# Designing a nanobody against a Cyanovirin-N domain-containing protein

The target was a Cyanovirin-N domain-containing protein from Emmonsia crescens.

Target sequence, possibly a single domain of the protein: MKIFLPFALALISLGPKTVAAECYAQEGSEHCADRRSVYDSVNDYCIANFNSHANGGYKVYTYRTGKVIISHIGTWNSASECMTAGYSVLSDCYGLKDGGGWVGNGKSFNIQYCDLK

Starting nanobody, numbered sequentially along the chain: QVQLVESGGGSVQAGGSLRLSCAASGYTDNIMEIAWFRQAPGKGDERVAVIFTGNGITNYADSVKGRFTISQDNAKNTVYLQMNSLKPEDTALYYCASISFDSYGADYDNWGQGTQVTVSS

Predicted starting complex, target first:
């Protein structure tokens, strides 16, 4: 999983202090884990990993409807802070793109819930 | 399948406070999140606050952080927006919207009709 520099450049055009989810640039596919499974995966990932560095690693959650893949950079002060980042991606990107990322304060959260084309 | 009804709007002087309510009915257990939006004259919609009703996690737009608080009362199926330190630029139609766990789209799938907030200087 890779985070593209174009997302950072797009934030410059939106003005200062835009700390929000950015959806993948690619067109979405139709094979996606259901929204509840994505929500549950964010919760489980953040509870287990909010205060540990991932060091390039990722976690895969497998459901009947699809897979959810999550990774992060940095550490979070709480599972709730981690969930806030993941939920922002879910709110803004689910149903539009196959995943997305959140970047802020030296941290990132990345999540893919649909198969990439 | 979910209905949302806002209340609590009105007129207040700058520096004042108001509390808005968003009462949910229908299949409320299926709601993932409820958000407050506002539409000021001549401007597009702005999502100002979000609550994830299952665990109470919240998120705010920078324009309202520290002044607005979103909260819920699960016994009443109601979400509140406490608005403190109001400014004239907070004048807008405020409305709530929800996303259900079983929706497929990115758009909010249920919308309230809104309640007007007017802040005079």
């Amino acid at each position: 999983m890779k985070i593209f520099l174009p997302f950072a450049l797009a934030l410059i055009s939106l003005g200062p202090k835009t700390v929000a989810a950015e959806c993948y640039a690619q067109e979405g596919s139709e094979h996606c884990a259901d929204r509840r499974s994505v929500y549950d995966s964010v919760n489980d990932y953040c509870i287990a990993n909010f205060n540990s560095h991932a060091n390039g690693g990722y976690k895969v959650y497998t459901y009947r409807t699809g897979k959810v893949i999550i990774s992060h950079i940095g550490t979070w002060n709480s599972a709730s802070e981690c969930m806030t980042a993941g939920y922002s991606v879910l709110s803004d990107c689910y149903g539009l793109k196959d995943g997305g990322g959140w970047v802020g304060n030296g941290k990132s959260f990345n999540i893919q819930y649909c198969d990439l084309k | 399948q979910v209905q949302l009804v806002e209340s609590g709007g009105g007129s207040v002087q700058a520096g004042g406070s108001l509390r808005l309510s968003c009462a949910a009915s229908g299949y409320t257990d299926n709601i993932m999140e409820i958000a407050w939006f506002r539409q000021a004259p001549g401007k597009g919609d702005e999502r100002v606050a979000v609550i994830f009703t299952g665990n109470g996690i919240t998120n705010y737009a920078d324009s309202v952080k520290g002044r607005f608080t979103i909260s819920q009362d699960n016994a009443k199926n109601t979400v509140y927006l406490q608005m403190n330190s109001l400014k004239p630029e907070d004048t807008a139609l405020y409305y709530c919207a929800s996303i259900s766990f079983d929706s497929y789209g990115a758009d909010y799938d249920n919308w309230g009709q809104g309640t007007q907030v007017t802040v005079s200087s």

All the structures and binding outcomes here are predictions from modeled interfaces, not measurements.

## CDR2, and CDR3 near target R35

The first trial changed T to P at position 53, in the binder's CDR2, where threonine had no steady contact with the target. Predicted binding was stronger, and this design became the parent, the best so far and the base for further replacements. Proline made no steady contact either, but nearby binder N55 gained packing against target Y87. Proline restricts the backbone, so it may have held the loop in a useful shape.

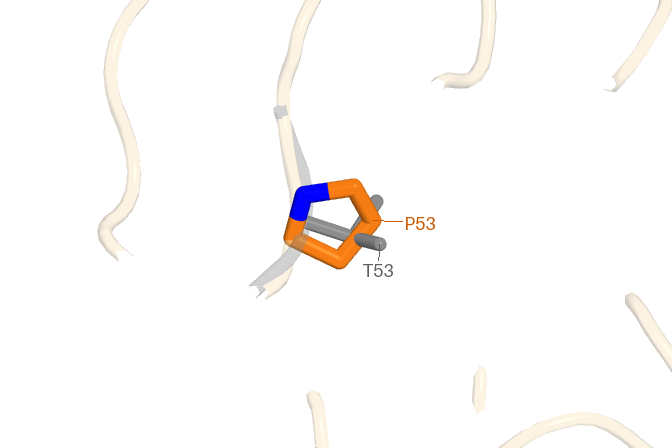
T to P at position 53, with the old side chain in gray and the new one in orange; target residues are blue in the close-ups, but none is near enough to appear here. Dashes in these pictures mark polar contacts in a single prediction; the description keeps to bonds found in a majority of the models.

Trial 2 replaced S with W at position 103, a CDR3 residue that hydrogen-bonded to target R35. Predicted affinity was essentially unchanged, so the parent stayed. Tryptophan kept a hydrogen bond to R35 through its backbone, while binder N55 lost its packing against target Y87. A backbone bond needs no particular side chain, which probably explains why such different residues performed alike.

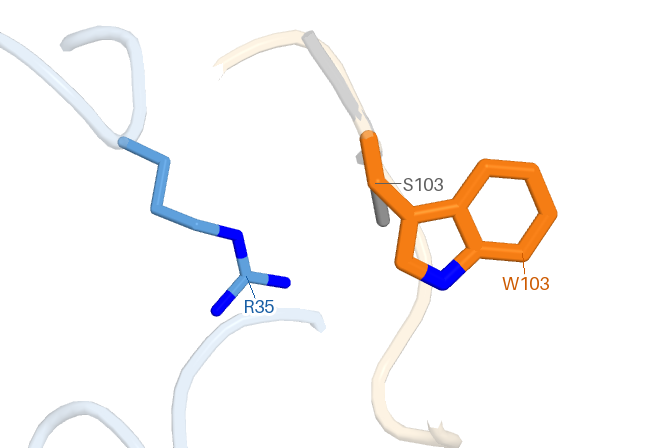
S to W at position 103, shown with target R35.

In trial 3, F became K at position 101, where the CDR3 phenylalanine had rested against target R36 and Y39. The replacement was predicted to be tolerated, with no advantage, and was not kept. Lysine still lay against R36, bringing like charges close, but no longer packed against Y39. Binder N30 gained a hydrogen bond to target R36, binder R47 gained one to the backbone of target S91, and binder F52 reached Y39. Meanwhile, binder M32, N55 and I57 lost packing with target L90, Y87 and S80, respectively. The gains and losses may have balanced out.

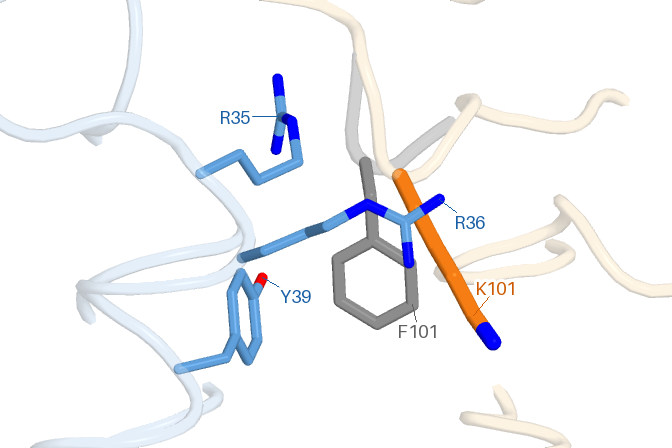
F to K at position 101, shown with target R35, R36 and Y39.

Next came G to V at position 105, another CDR3 residue whose backbone hydrogen-bonded to target R35. The calculation had no real preference, and glycine remained. Valine preserved the backbone bond, which may have mattered more than the side chain. Hydrogen bonds from binder R47 to target S91 and from binder S103 to R35 dropped away, as did the packing of binder N55, at no evident net cost.

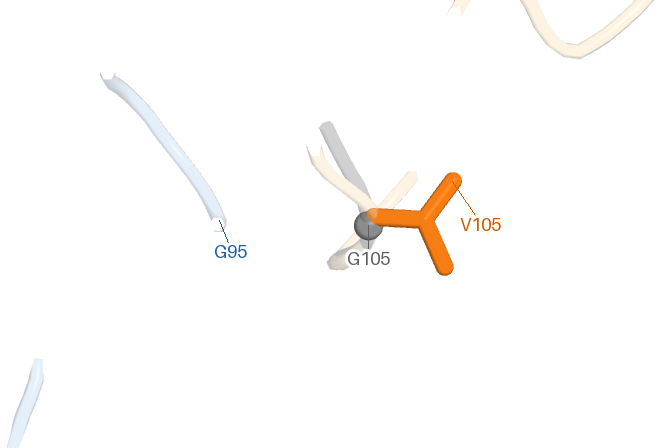
G to V at position 105, shown with target G95.

## CDR2 beside target Y87

Trial 5 changed F to I at position 52, whose aromatic ring sat against target Y87. Predicted affinity decreased sharply, and the replacement was dropped. Isoleucine touched both Y87 and Y39 on the target. Binder I99 also gained packing with target S91, and binder A106 formed a backbone-to-backbone hydrogen bond with target Y94. However, binder N55 lost its packing with Y87, and binder I57 lost target T84. A flat ring probably fitted the tyrosine and supported the surrounding loop better than a branched side chain did.

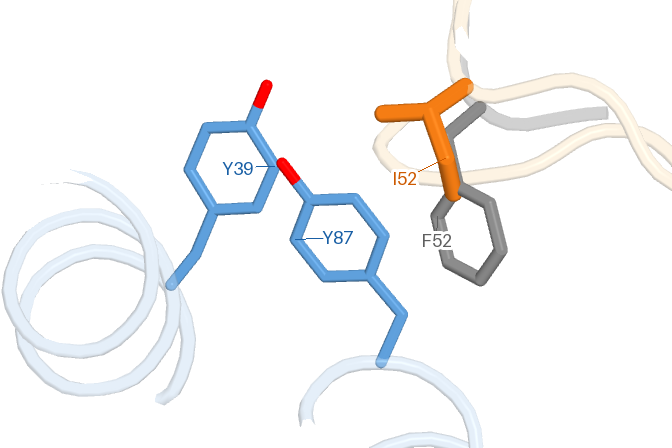
F to I at position 52, shown with target Y39 and Y87.

The sixth trial put V in place of N at position 55, where asparagine both hydrogen-bonded to target Y87 and leaned against it. This was predicted to weaken binding, so asparagine stayed. Valine kept the packing, but its side chain cannot form a hydrogen bond, and losing that polar contact was the likely cost. The bond from binder S103 to target R35 also disappeared, though that had happened without a penalty in trial 4.

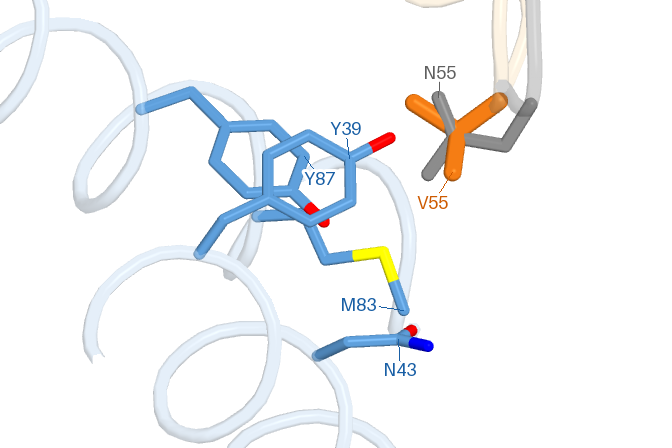
N to V at position 55, shown with target Y39, N43, M83 and Y87.

## CDR3 against the target's helix and loop

Trial 7 returned to the phenylalanine lying against target R36 and Y39, changing F to W at position 101. The calculation disfavored it, and the parent was retained. Tryptophan extended the contact to target R35, and binder N55 gained a hydrogen bond to Y39. In exchange, binder M32 lost Y39 and binder S103 lost its hydrogen bond to R35. Since the flexible lysine had been tolerated here, the trouble may have been a bulky, rigid ring crowding its neighbors.

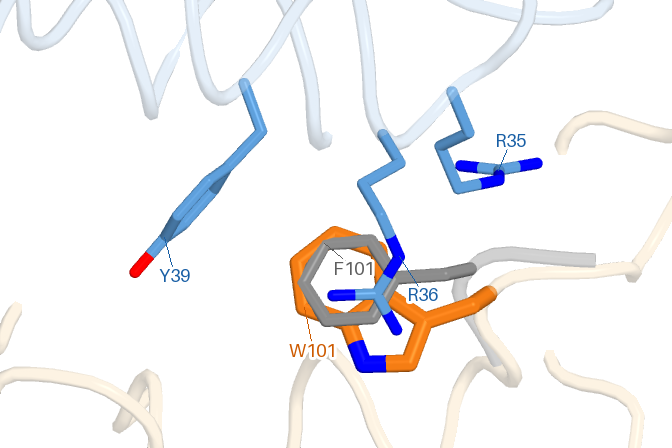
F to W at position 101, shown with target R35, R36 and Y39.

In trial 8, A became I at position 106, where the small CDR3 side chain nestled against target loop residues G95 and L96. Predicted binding was weaker, and alanine was kept. Isoleucine touched target D92, C93 and L96 but gave up G95. Binder Y104 settled against target Y94 and G95, while binder N55 lost its packing with target Y87. The larger side chain may have shifted CDR3 out of a snug fit that the new contacts could not replace.

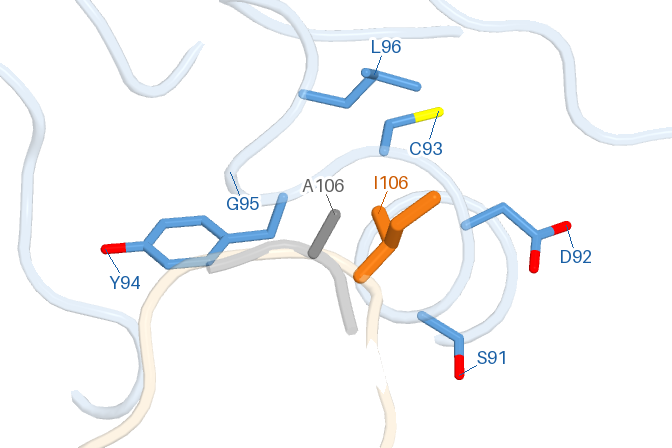
A to I at position 106, shown with target S91, D92, C93, Y94, G95 and L96.

## Around target S91 and Y87

Trial 9 changed E to T at position 33, a CDR1 glutamate that hydrogen-bonded to target S91. The replacement was predicted to be severely damaging and was discarded. The complex could no longer be modeled reliably, so there were no new contacts to interpret. Threonine is shorter and uncharged, and plausibly could not reproduce the bond to the serine.

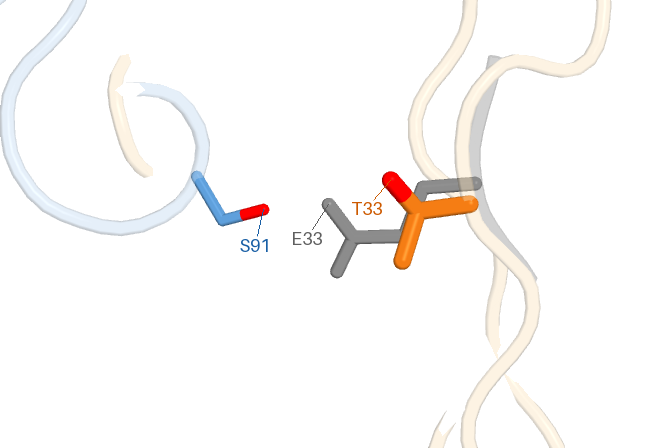
E to T at position 33, shown with target S91.

The tenth trial revisited the ring beside target Y87, with F to L at position 52. Predicted binding was much weaker, leaving the parent in place. No dependable binding arrangement emerged. Together with isoleucine, this suggested that hydrophobicity alone was not enough here, and that the ring's shape mattered.

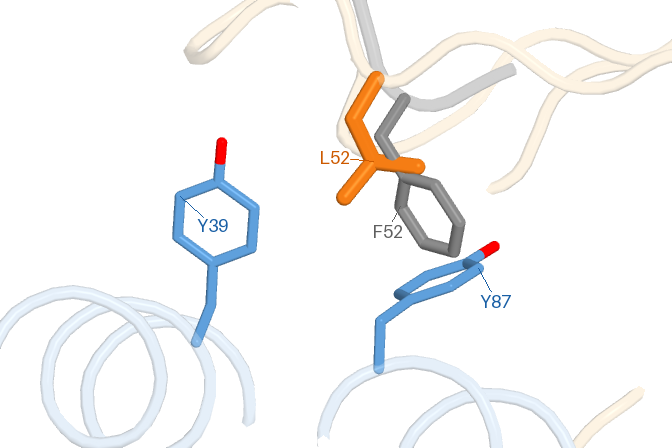
F to L at position 52, shown with target Y39 and Y87.

Trial 11 replaced Y with G at position 108, a CDR3 tyrosine that only grazed target S91. Predicted affinity fell steeply, and tyrosine stayed. The nanobody's placement on the target became uncertain. So faint a contact does not explain the loss. The tyrosine may have braced CDR3 from within the nanobody, or glycine may have made the loop too flexible.

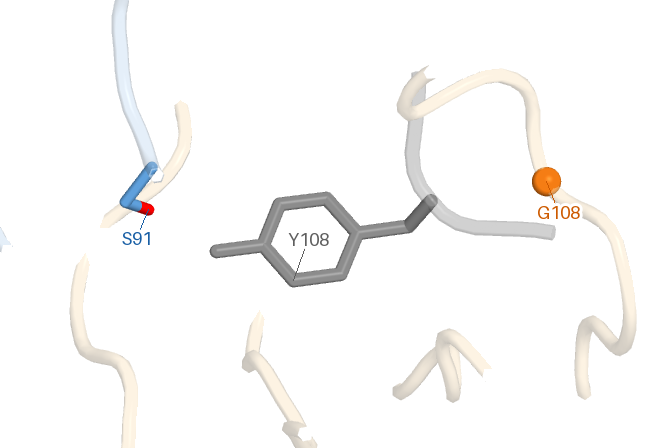
Y to G at position 108, shown with target S91.

## Loop positions near target Y94 and Y39

In trial 12, Y became S at position 104, where the CDR3 tyrosine brushed target R35, Y94 and G95. The calculation favored this replacement, and it joined P53 in the new parent. Serine stayed in light contact with Y94 and G95, and binder S103 lost a hydrogen bond to R35 while keeping its backbone one. These contacts do not account for the gain. Perhaps removing a large ring that did little at the interface let the loop sit more comfortably.

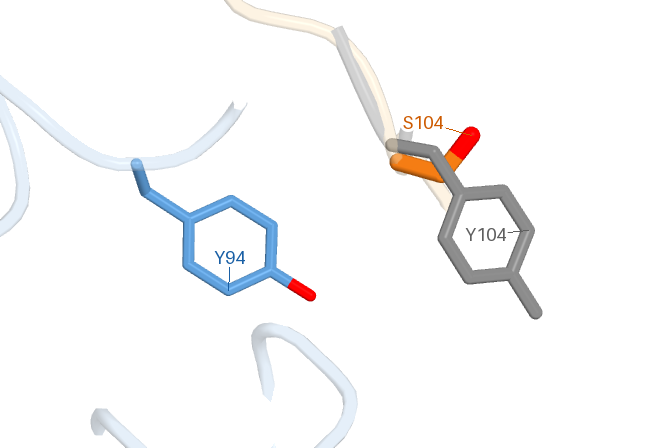
Y to S at position 104, shown with target Y94.

Trial 13 changed G to E at position 54, a CDR2 glycine in only marginal contact with target Y39. This was predicted to strengthen binding, and the parent now carried P53, E54 and S104. Glutamate formed a salt bridge with target R36 and packed against Y39. It probably suited the spot in two ways: its negative tip complemented the arginine, and its carbon stem could lie against the tyrosine ring.

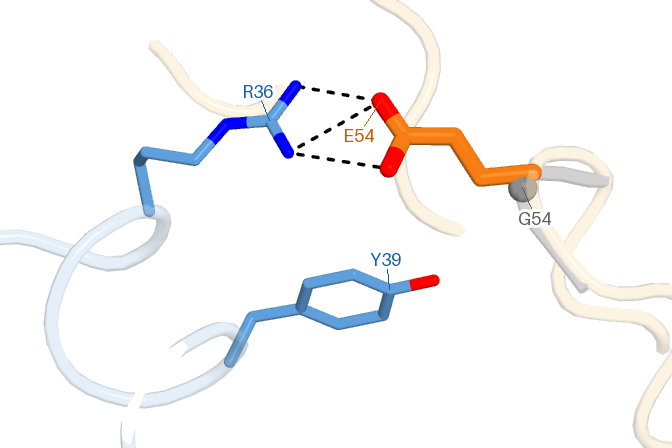
G to E at position 54, shown with target R36 and Y39.

## CDR2 along target S80 to Y87

Trial 14 tested F to P at position 52, again removing the ring that met target Y87. Predicted affinity decreased, and phenylalanine remained. Proline still touched Y87, and binder I99 gained target S91. However, binder E54 lost its packing with target Y39, and binder I57 lost both T84 and Y87 on the target. This again suggested that the ring helped position its CDR2 neighbors. The contacts do not show why the penalty was milder than with isoleucine or leucine, which were tested on an earlier parent.

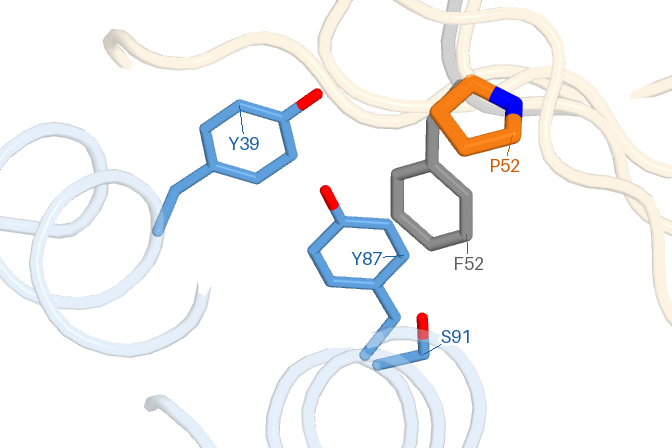
F to P at position 52, shown with target Y39, Y87 and S91.

In trial 15, T became N at position 58, a CDR2 residue that just skimmed target T84. Predicted binding stayed about the same, as did the parent. Asparagine made the same faint contact, so this position probably contributed little directly.

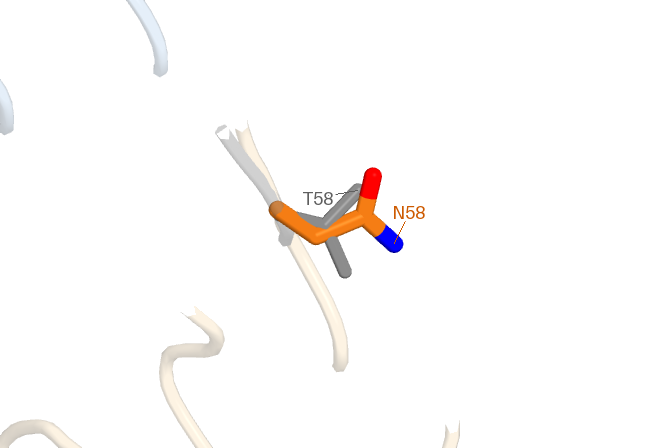
T to N at position 58, with no target residue near enough to be drawn.

Trial 16 changed I to L at position 57, where the CDR2 isoleucine lay across target S80, M83, T84 and Y87. Leucine was predicted to be tolerated but no better, and was not adopted. It lost T84 and kept the rest. A similarly sized hydrophobic side chain apparently covered this helical surface about as well.

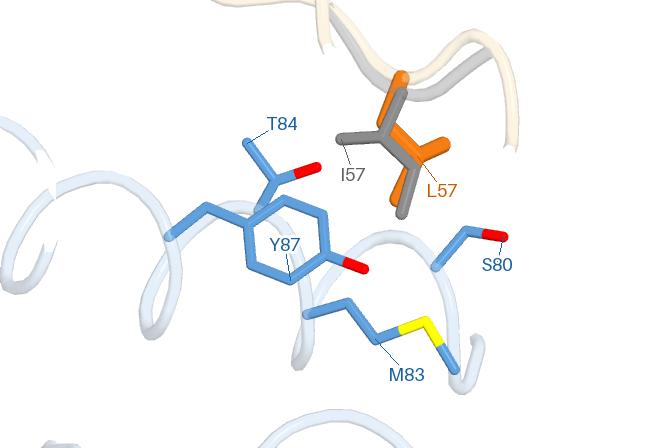
I to L at position 57, shown with target S80, M83, T84 and Y87.

## The interface as a whole

The best design combined T to P at position 53, G to E at position 54 and Y to S at position 104. Its predicted binding was much stronger than that of the starting nanobody, and its interface was modeled with confidence.

Final sequence: QVQLVESGGGSVQAGGSLRLSCAASGYTDNIMEIAWFRQAPGKGDERVAVIFPENGITNYADSVKGRFTISQDNAKNTVYLQMNSLKPEDTALYYCASISFDSSGADYDNWGQGTQVTVSS

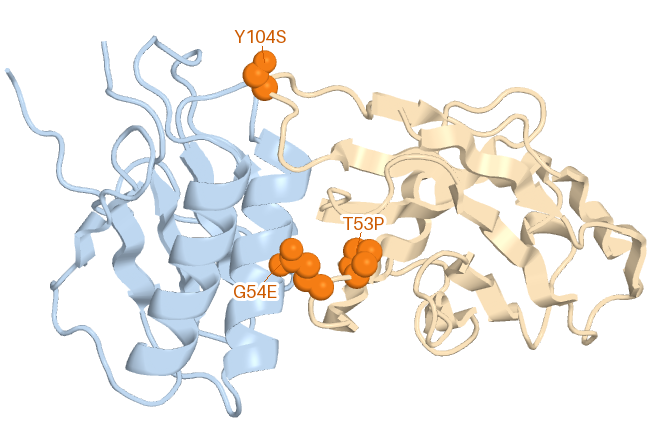
The whole final complex, with the target in pale blue, the binder in pale orange and the side chains that differ from the start as orange spheres.

Around target Y87, the predictions favored an aromatic ring at binder position 52, a hydrogen-bonding side chain at 55 and a medium-sized hydrophobic one at 57. They also favored the glutamate at binder position 33 for target S91, and an acidic side chain at 54 to pair with target R36 and lie against Y39. Proline at binder position 53 and tyrosine at 108 seemed to help indirectly, perhaps by shaping their loops.

Target R35 was held by the backbone at binder positions 103 and 105, each of which tolerated a larger side chain. Binder M32 and I99 added packing around R35, and framework R47 formed a salt bridge with target D92, though none of these was varied. Near the target's Y94 to L96 loop, the calculation preferred small residues at binder positions 104 and 106.

The predictions argued against removing the ring at binder position 52 or 108, shortening the glutamate at 33, making 55 nonpolar, or adding bulk at 101 or 106. Extra contacts were not favored when they appeared to come at the expense of the existing fit.